# Interface edits in a minibinder against a bacterial hydrolase

The starting design, a 69-residue minibinder, lay with two helices against its target, a bacterial hydrolase.

Target sequence: MNIPPPLATGNTVLVIIDIQARLLLVMHDKETLLRNVLKLIRGVKVLEIPIILTEQYPKGLGPTVPEVKGLLPDVRPIEKVCFSCCDAEEFSGALKALERRQVLIAGIEAHICVYQTAMALARDGYAVQVVGDCVSSRHPENKLVSLFKMGAAGIPPTTVETALFELLKVASGDKFKQISEIVK

Starting design: QHYPGYDAETYEYLEAMKDLYEMLKELRASGGSEQEIGILEMAFDNAFDMLVDRHGAADAERVVREYIF

Modelled complex:
């Protein structure tokens, strides 16, 4: 068994899936989820990691919540009606254009769009990690099962703090100070 | 319009369901796709399930009928 290489800022992309008010409303622990997603976004912006944002049928479910969109004013969400983001041609094209092989996934629902996207990306040879404190489901048992299924498939969970310090590497410098403040 | 004895979270579910119900009516009348309709139906049903979890099925059905229909 080879240990996979650690996350590198030049090879990582963050995918944020469907953080929309009508979906978020019914998520387990939605307030903590949103706070963690905002920390993750702020952290990856410090590290200059690109972000892909998706929306499920926003004509009906509304746009990405203002708190997230406010941190991403220049990121246009990719709209979809499918569960796996990989079944949306615009998503697959945007991801390929970045030429990055390490994917961090956040969003909702953990056991539907997150799960199916993570599994599809892993099948396509991406090194995928799911940011466990930045995913949720309506029923927390579905999140737990989906994280277990993804882990068994070689898609490990991570956390905001775990991922950001893995990317940062060292406890020094301006980026370390900014990341440390974000995760507090 | 609030119902006395229900908390703010219950009203959030009811308001979301009311909006979804009206959008579903319009979407079905205009011949919307099965995927679009299914997405809105799932969102509506998920909000209803939260009311059932919170209040029980009988009360959830009554409140939805009174508030939305």
């Amino acid at each position: 068994m080879n240990i996979p290489p650690p996350l590198a800022t030049g090879n990582t992309v963050l995918v944020i899936i469907d953080i929309q008010a009508r979906l978020l409303l019914v998520m387990h622990d939605k307030e903590t989820l949103l706070r963690n997603v905002l920390k993750l976004i702020r952290g990856v912006k410090v590290l200059e990691i690109p972000i892909i944002l998706t929306e499920q049928y926003p004509k009906g479910l509304g746009p990405t919540v203002p708190e997230v969109k406010g941190l991403l004013p220049d990121v246009r969400p990719i709209e979809k009606v499918c569960f796996s983001c990989c079944d949306a041609e615009e998503f697959s094209g945007a991801l390929k254009a970045l030429e990055r092989r390490q994917v961090l996934i956040a969003g909702i629902e953990a056991h539907i769009c997150v799960y199916q996207t993570a599994m599809a990306l892993a099948r396509d040879g991406y090194a995928v990690q799911v940011v466990g404190d930045c995913v949720s489901s309506r029923h927390p048992e579905n999140k737990l099962v989906s994280l277990f299924k993804m882990g068994a498939a070689g898609i490990p969970p991570t956390t905001v703090e775990t991922a950001l310090f893995e990317l940062l590497k060292v406890a020094s410098g301006d980026k370390f100070k900014q990341i440390s403040e974000i995760v507090k | 319009q609030h119902y006395p004895g229900y908390d703010a979270e219950t009203y959030e579910y009811l308001e979301a369901m009311k909006d979804l119900y009206e959008m579903l009516k319009e979407l079905r009348a205009s011949g919307g796709s099965e995927q679009e309709i299914g997405i809105l139906e799932m969102a509506f049903d998920n909000a209803f399930d939260m009311l059932v979890d919170r209040h029980g099925a009988a009360d959830a059905e009554r409140v939805v009928r009174e508030y939305i229909f």

Helix 1 touched target L25 and G60 and formed salt bridges with target R22 and K30. Helix 2 covered target Q56, Y57, G60, L61 and V81, and farther along met target V26 and R138.

All structures and effects on binding were predicted by a model, and none was measured. Each candidate was made from, and compared with, the template, the best design at that point. Edits always refer to binder residues.

## Y13S/L20I/E36D/L40F

Y13 rested on target L25, while L20 grazed target R22, G60 and L61. E36 and L40 lay against target Y57, with L40 also on G60. The candidate ranked far lower. It had no reliable pose, so contacts could not explain the loss.

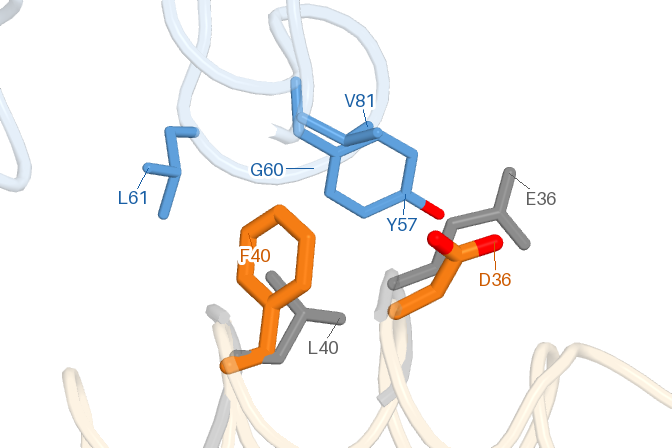
L40F and E36D overlaid on the earlier pose near target Y57, G60, L61 and V81, with old side chains gray, new ones orange and target residues blue. The close-ups each come from a single predicted structure, whose polar contacts are dashed; the text counts only contacts that most of the models share.

## M23A/E36M/A43E/D53R

M23 lay on target G60 and E36 on target Y57; A43 and D53 only brushed target L61 and H139, respectively. The modelled interaction became much weaker. A23 made no lasting contact, and binder M50 lost target R138. M36 added target V81, R53 stayed marginal, and E43 pressed against target L23 and L61. Placing a carboxylate among leucines may have been costly, though no edit was isolated.

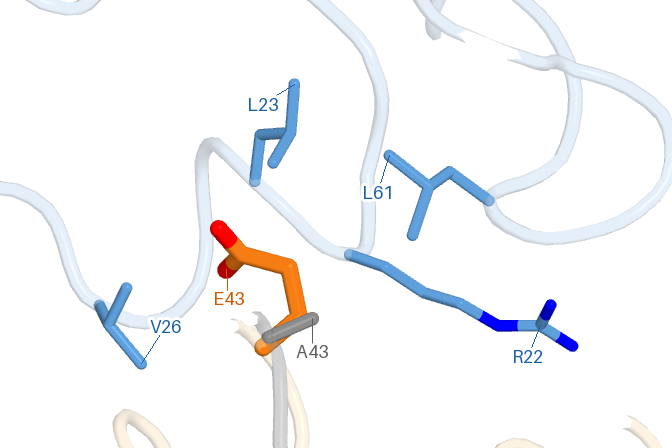
A43E with target R22, L23, V26 and L61.

## D19S

D19 formed a salt bridge with target R22. The ranking was essentially unchanged, and the template stayed. S19 hydrogen-bonded to the same arginine, suggesting that a neutral polar partner sufficed.

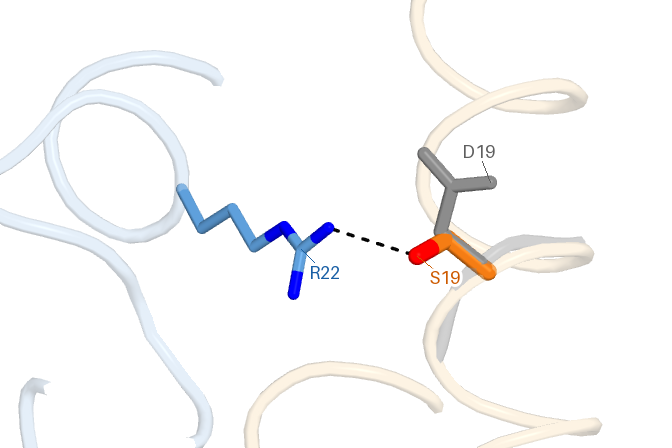
D19S with target R22.

## L40V/A43I

L40 covered target Y57 and G60, and A43 scarcely reached target L61. The pair underperformed badly in silico. With no dependable pose, any mismatch caused by these β-branched side chains remained conjecture.

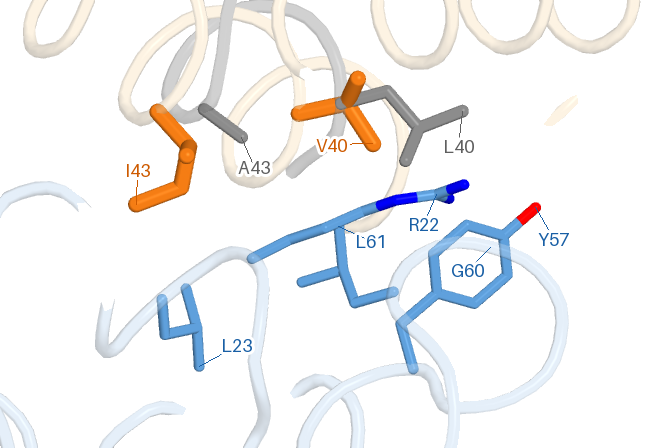
L40V and A43I with target R22, L23, Y57, G60 and L61.

## M50I

M50 spanned target V26 and R138. The predicted effect was negative. I50 kept V26 but lost R138, although binder E9 gained a salt bridge with target K30. The shorter, branched side chain probably could not reach both partners.

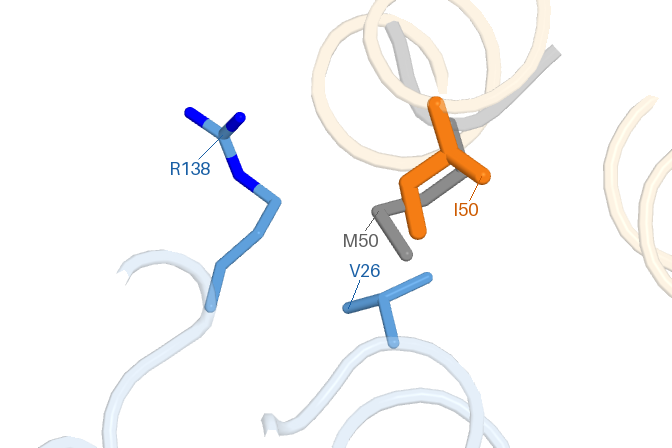
M50I with target V26 and R138.

## L20F/N46D

L20 lay at the fringe of target R22, G60 and L61, while N46 leaned on and hydrogen-bonded to target R138. The candidate came out ahead in the prediction and became the template. F20 packed against target R22 and L61, and binder D19 also settled against R22. D46 formed a salt bridge with target R138 but sat near the like-charged target E109. Either fuller packing or the new charge pair could have helped.

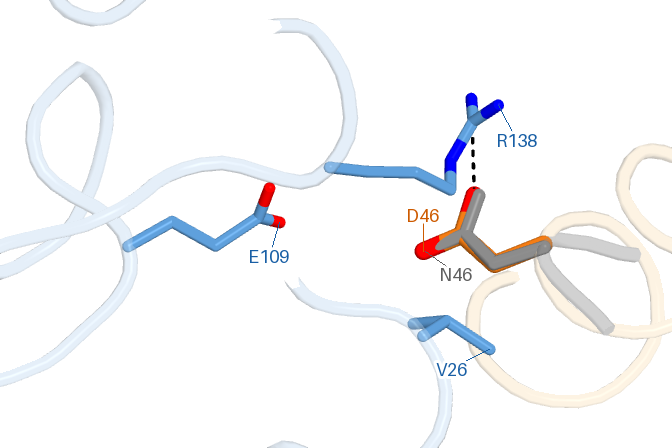
N46D with target V26, E109 and R138.

## E9D

In this template, E9 paired with target K30. Shortening it had a neutral predicted effect, and the edit was not kept. D9 held no stable contact, so that salt bridge apparently contributed little.

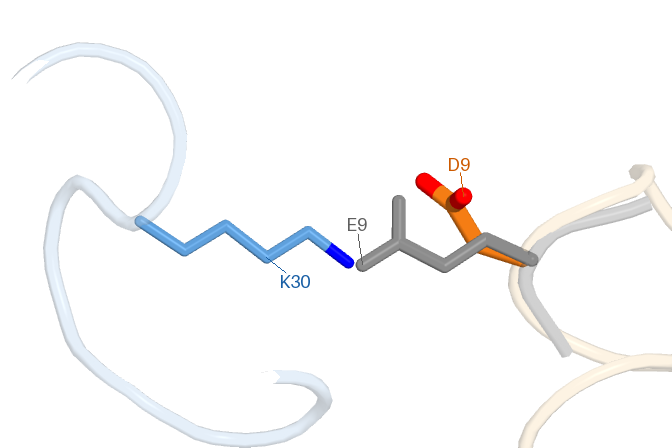
E9D with target K30.

## L40F/A47L

L40 sat on target Y57 and G60, and A47 lightly touched target V26. The candidate fell far behind in the prediction and had no trustworthy pose. Both side chains grew, so crowding was plausible, but contacts could not confirm it.

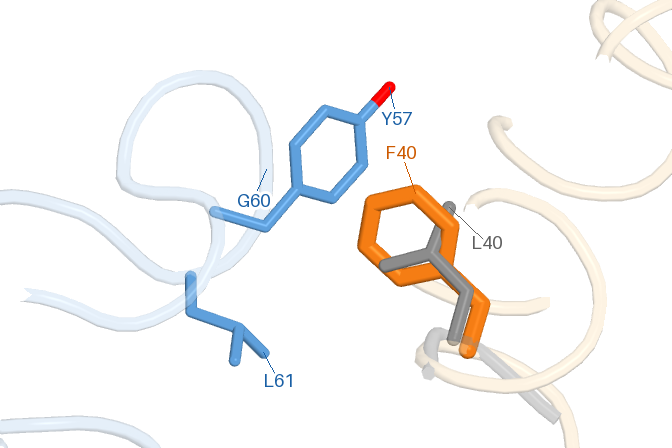
L40F with target Y57, G60 and L61.

## A16N

A16 made only glancing contact with target L25. The modelled interaction got stronger, and the edit was carried forward. N16 lay against target R22 and hydrogen-bonded to it, while binder E9 gained packing on target L25 and approached the like-charged target E31. The amide likely supplied a polar partner for the arginine that alanine could not offer.

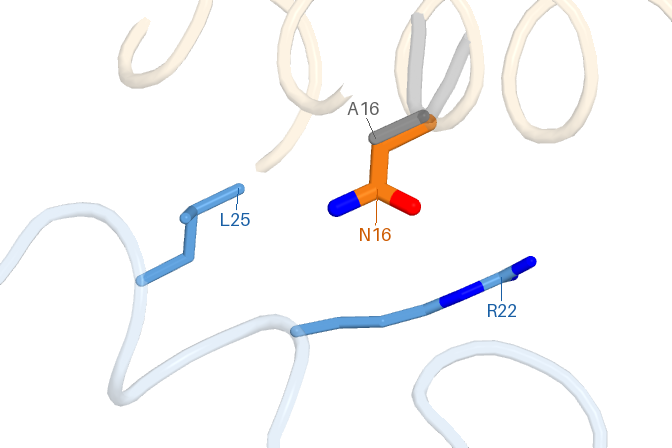
A16N with target R22 and L25.

## F20Y/E36Q

F20 rested against target R22 and L61, and E36 against target Y57. These edits ranked much lower. Although both were chemically conservative, no credible pose emerged, leaving the roles of the added hydroxyl and the lost charge unresolved.

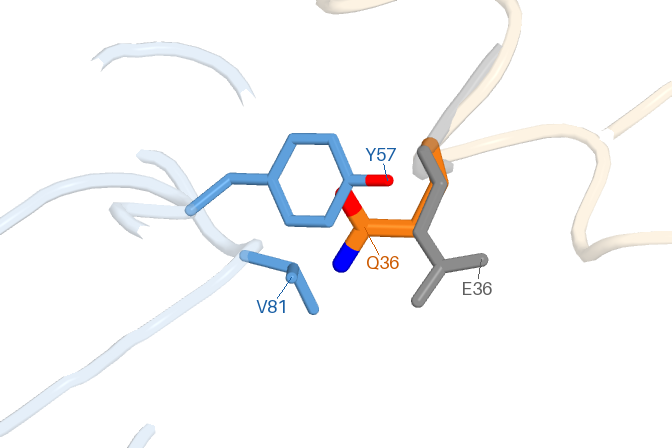
E36Q overlaid on the earlier pose near target Y57 and V81.

## D46N

D46 packed and formed a salt bridge with target R138, close to target E109. The reversion came out level in the prediction, and D46 was retained. N46 restored the hydrogen bond and kept the packing, without the like-charge pairing. This suggested that F20 had supplied most of the gain from L20F/N46D.

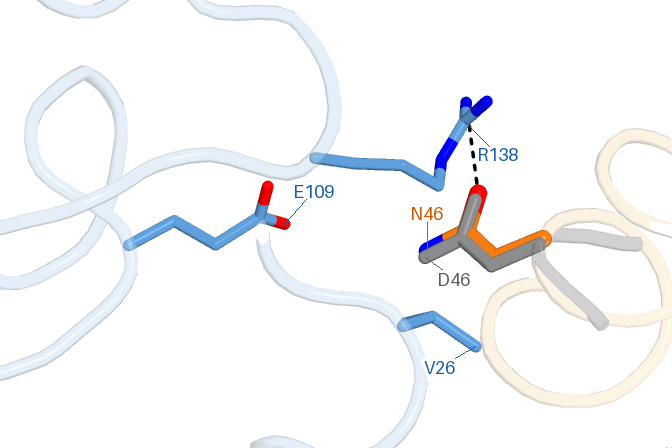
D46N with target V26, E109 and R138.

## M50Y

M50 still contacted both target V26 and R138. Its replacement underperformed in silico. Y50 lost V26 and only skimmed R138, though binder Y13 gained a hydrogen bond to the backbone of target L25. A rigid ring, like the earlier branched chain, seemed to fit less well than a flexible one.

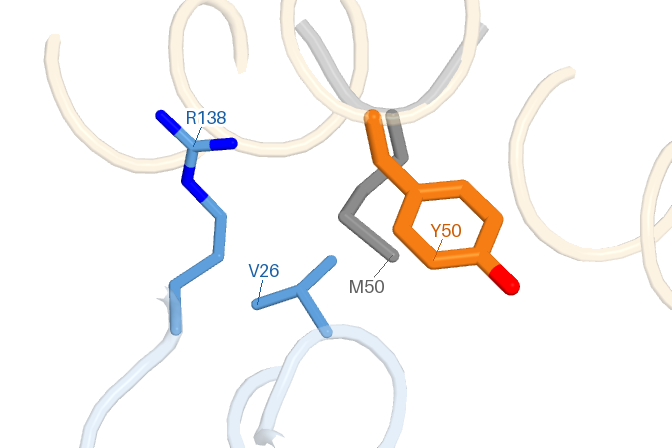
M50Y with target V26 and R138.

## E9R/L40A

E9 touched target L25, paired with K30 and lay near E31; L40 covered target Y57 and G60. The predicted effect was strongly negative. R9 formed a salt bridge with target E31 but now faced the like charge of K30. A40 lost steady contact, and binder N16 shifted its packing from target R22 to L25. Since position 9 had tolerated losing a salt bridge, removal of the leucine was the likelier cause.

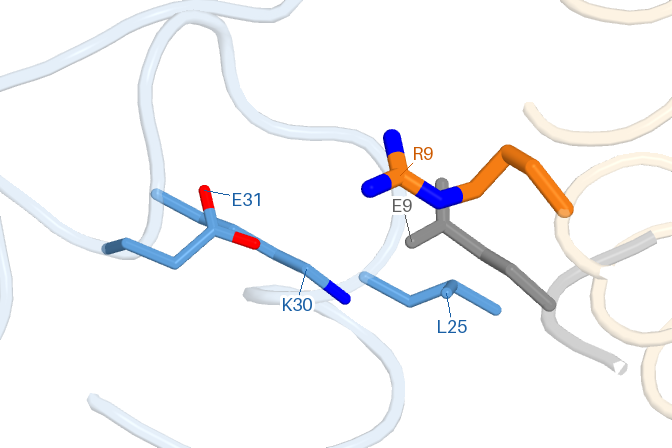
E9R with target L25, K30 and E31.

## E9P/E12Q/M23F/I39F

E9 lay by target L25, K30 and E31, E12 on target L25, and M23 on target G60. I39 nestled among target Q56, Y57, L61 and V81. The modelled interaction weakened sharply. P9 lost contact, Q12 kept L25, and F23 spread onto target Y57 and K59. F39 traded target L61 for C82 and F83, while binder Q35 lost target V81. The rings may have displaced helix 2, or proline may have disturbed helix 1.

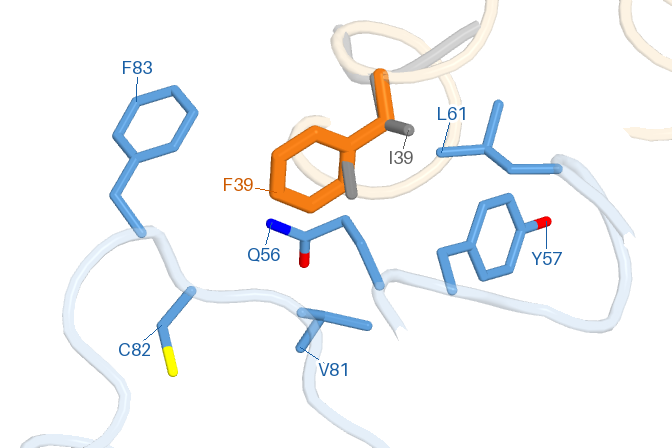
I39F with target Q56, Y57, L61, V81, C82 and F83.

## Y13I/M23Q/Q35T/M50E

Y13 contacted target L25 and V26, M23 target G60, Q35 target V81, and M50 target V26 and R138. The candidate outperformed the template in silico and replaced it. All four positions kept those partners, with Q23 adding a hydrogen bond to the G60 backbone and E50 a salt bridge with R138.

Elsewhere, binder D53 paired with target R138 as D46 let go of it. Binder M42 reached target F83, I39 left target Q56, and R54 neared the like-charged target K30. Adding polar bonds while preserving packing probably helped, but no single edit could be credited.

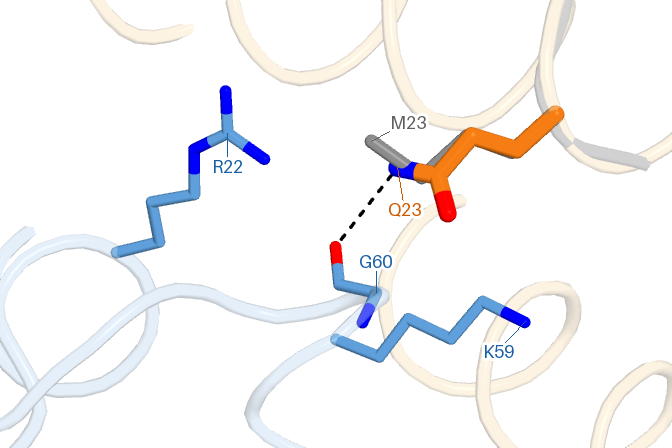
M23Q with target R22, K59 and G60.

## L27Y/R54I

L27 hardly reached target Y57, and R54 sat near target K30. The candidate ranked far below the template. Although it removed a potentially repulsive charge, it yielded no reliable pose from which to read a cause.

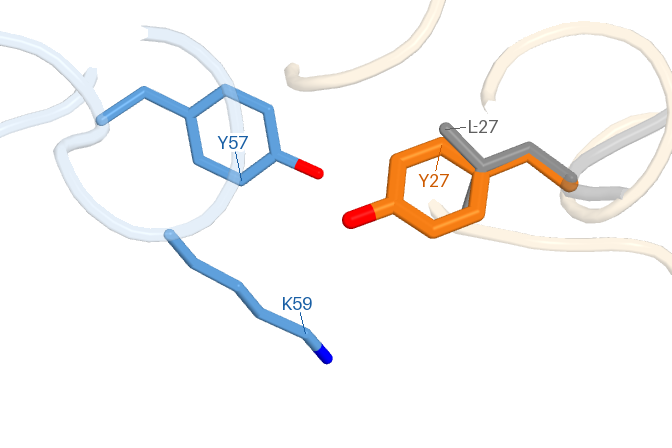
L27Y overlaid on the earlier pose near target Y57 and K59.

## E9P/N16F/T35S/I39Q

E9 bordered target L25, K30 and E31, and N16 hydrogen-bonded to target R22. T35 touched target V81, and I39 packed among target Y57, L61 and V81. The set came out far behind in the prediction. Its pose was uncertain, but losing the amide at 16 and putting a polar group at 39 were both plausible liabilities.

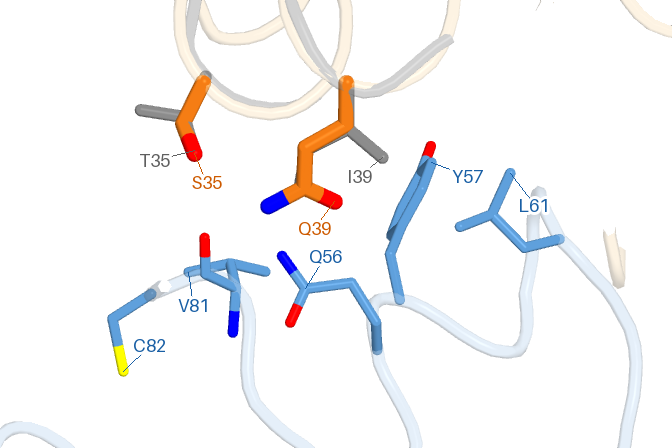
I39Q and T35S overlaid on the earlier pose near target Q56, Y57, L61, V81 and C82.

## I13D/T35M/I39V/D49W

I13 lay on target L25 and V26, T35 on target V81, and I39 on target Y57, L61 and V81; D49 only brushed target R138. The modelled interaction was much weaker. D13 lost V26, V39 exchanged V81 for target Q56, and binder E50 lost its salt bridge with R138. M35 kept V81, and W49 remained peripheral. Thinner hydrophobic packing on both helices may have contributed.

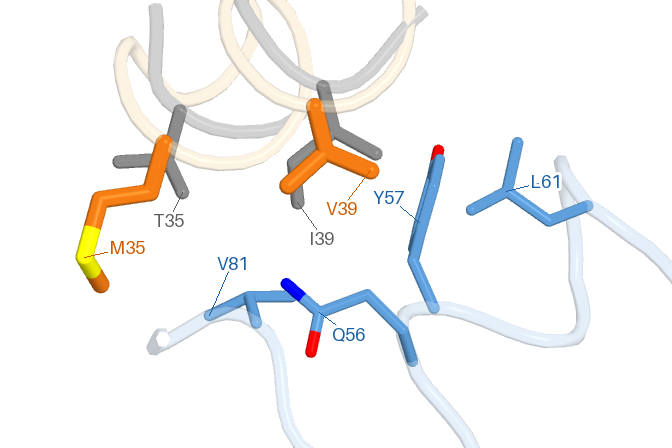
I39V and T35M with target Q56, Y57, L61 and V81.

## Final design and what the predictions favor

The best design carried Y13I/A16N/L20F/M23Q/Q35T/N46D/M50E. It ranked far higher than the start, with a confidently predicted interface.

Final sequence: QHYPGYDAETYEILENMKDFYEQLKELRASGGSETEIGILEMAFDDAFDELVDRHGAADAERVVREYIF

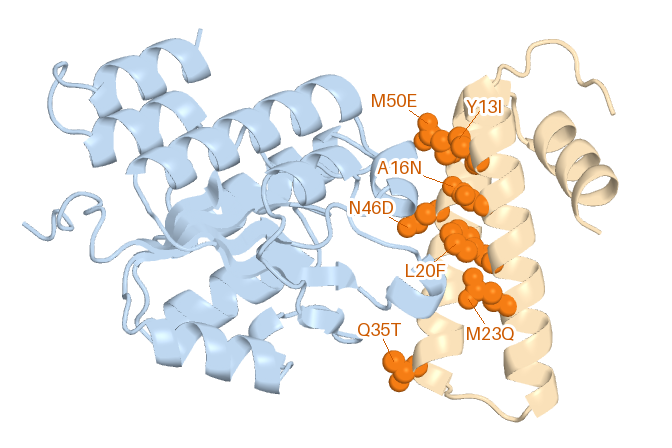
The final complex, with the target pale blue, the binder pale orange and side chains that differ from the start as orange spheres.

On helix 1, the predictions favor an amide at 16 for target R22, the only edit that improved the ranking alone, and phenylalanine at 20 against target R22 and L61. Either aspartate or serine suits position 19. With support only from combined edits, they also favor a hydrophobic residue at 13 over target L25 and V26, and glutamine at 23 for the target G60 backbone.

On helix 2, they favor keeping I39 and L40 on the patch formed by target Y57, G60, L61 and V81, flanked by binder T35 and E36. Every candidate that altered 36, 39 or 40 ranked far lower, although each carried other edits too. Position 50 appears to need a flexible, unbranched side chain reaching target V26 and R138; in the best design, binder E50 and D53 both paired with that arginine.

The predictions argue against isoleucine or tyrosine at 50 and, more tentatively, against resizing 39 or 40 or enlarging the alanines at 43 and 47. Individual salt bridges at 9, 19 and 46 appear dispensable.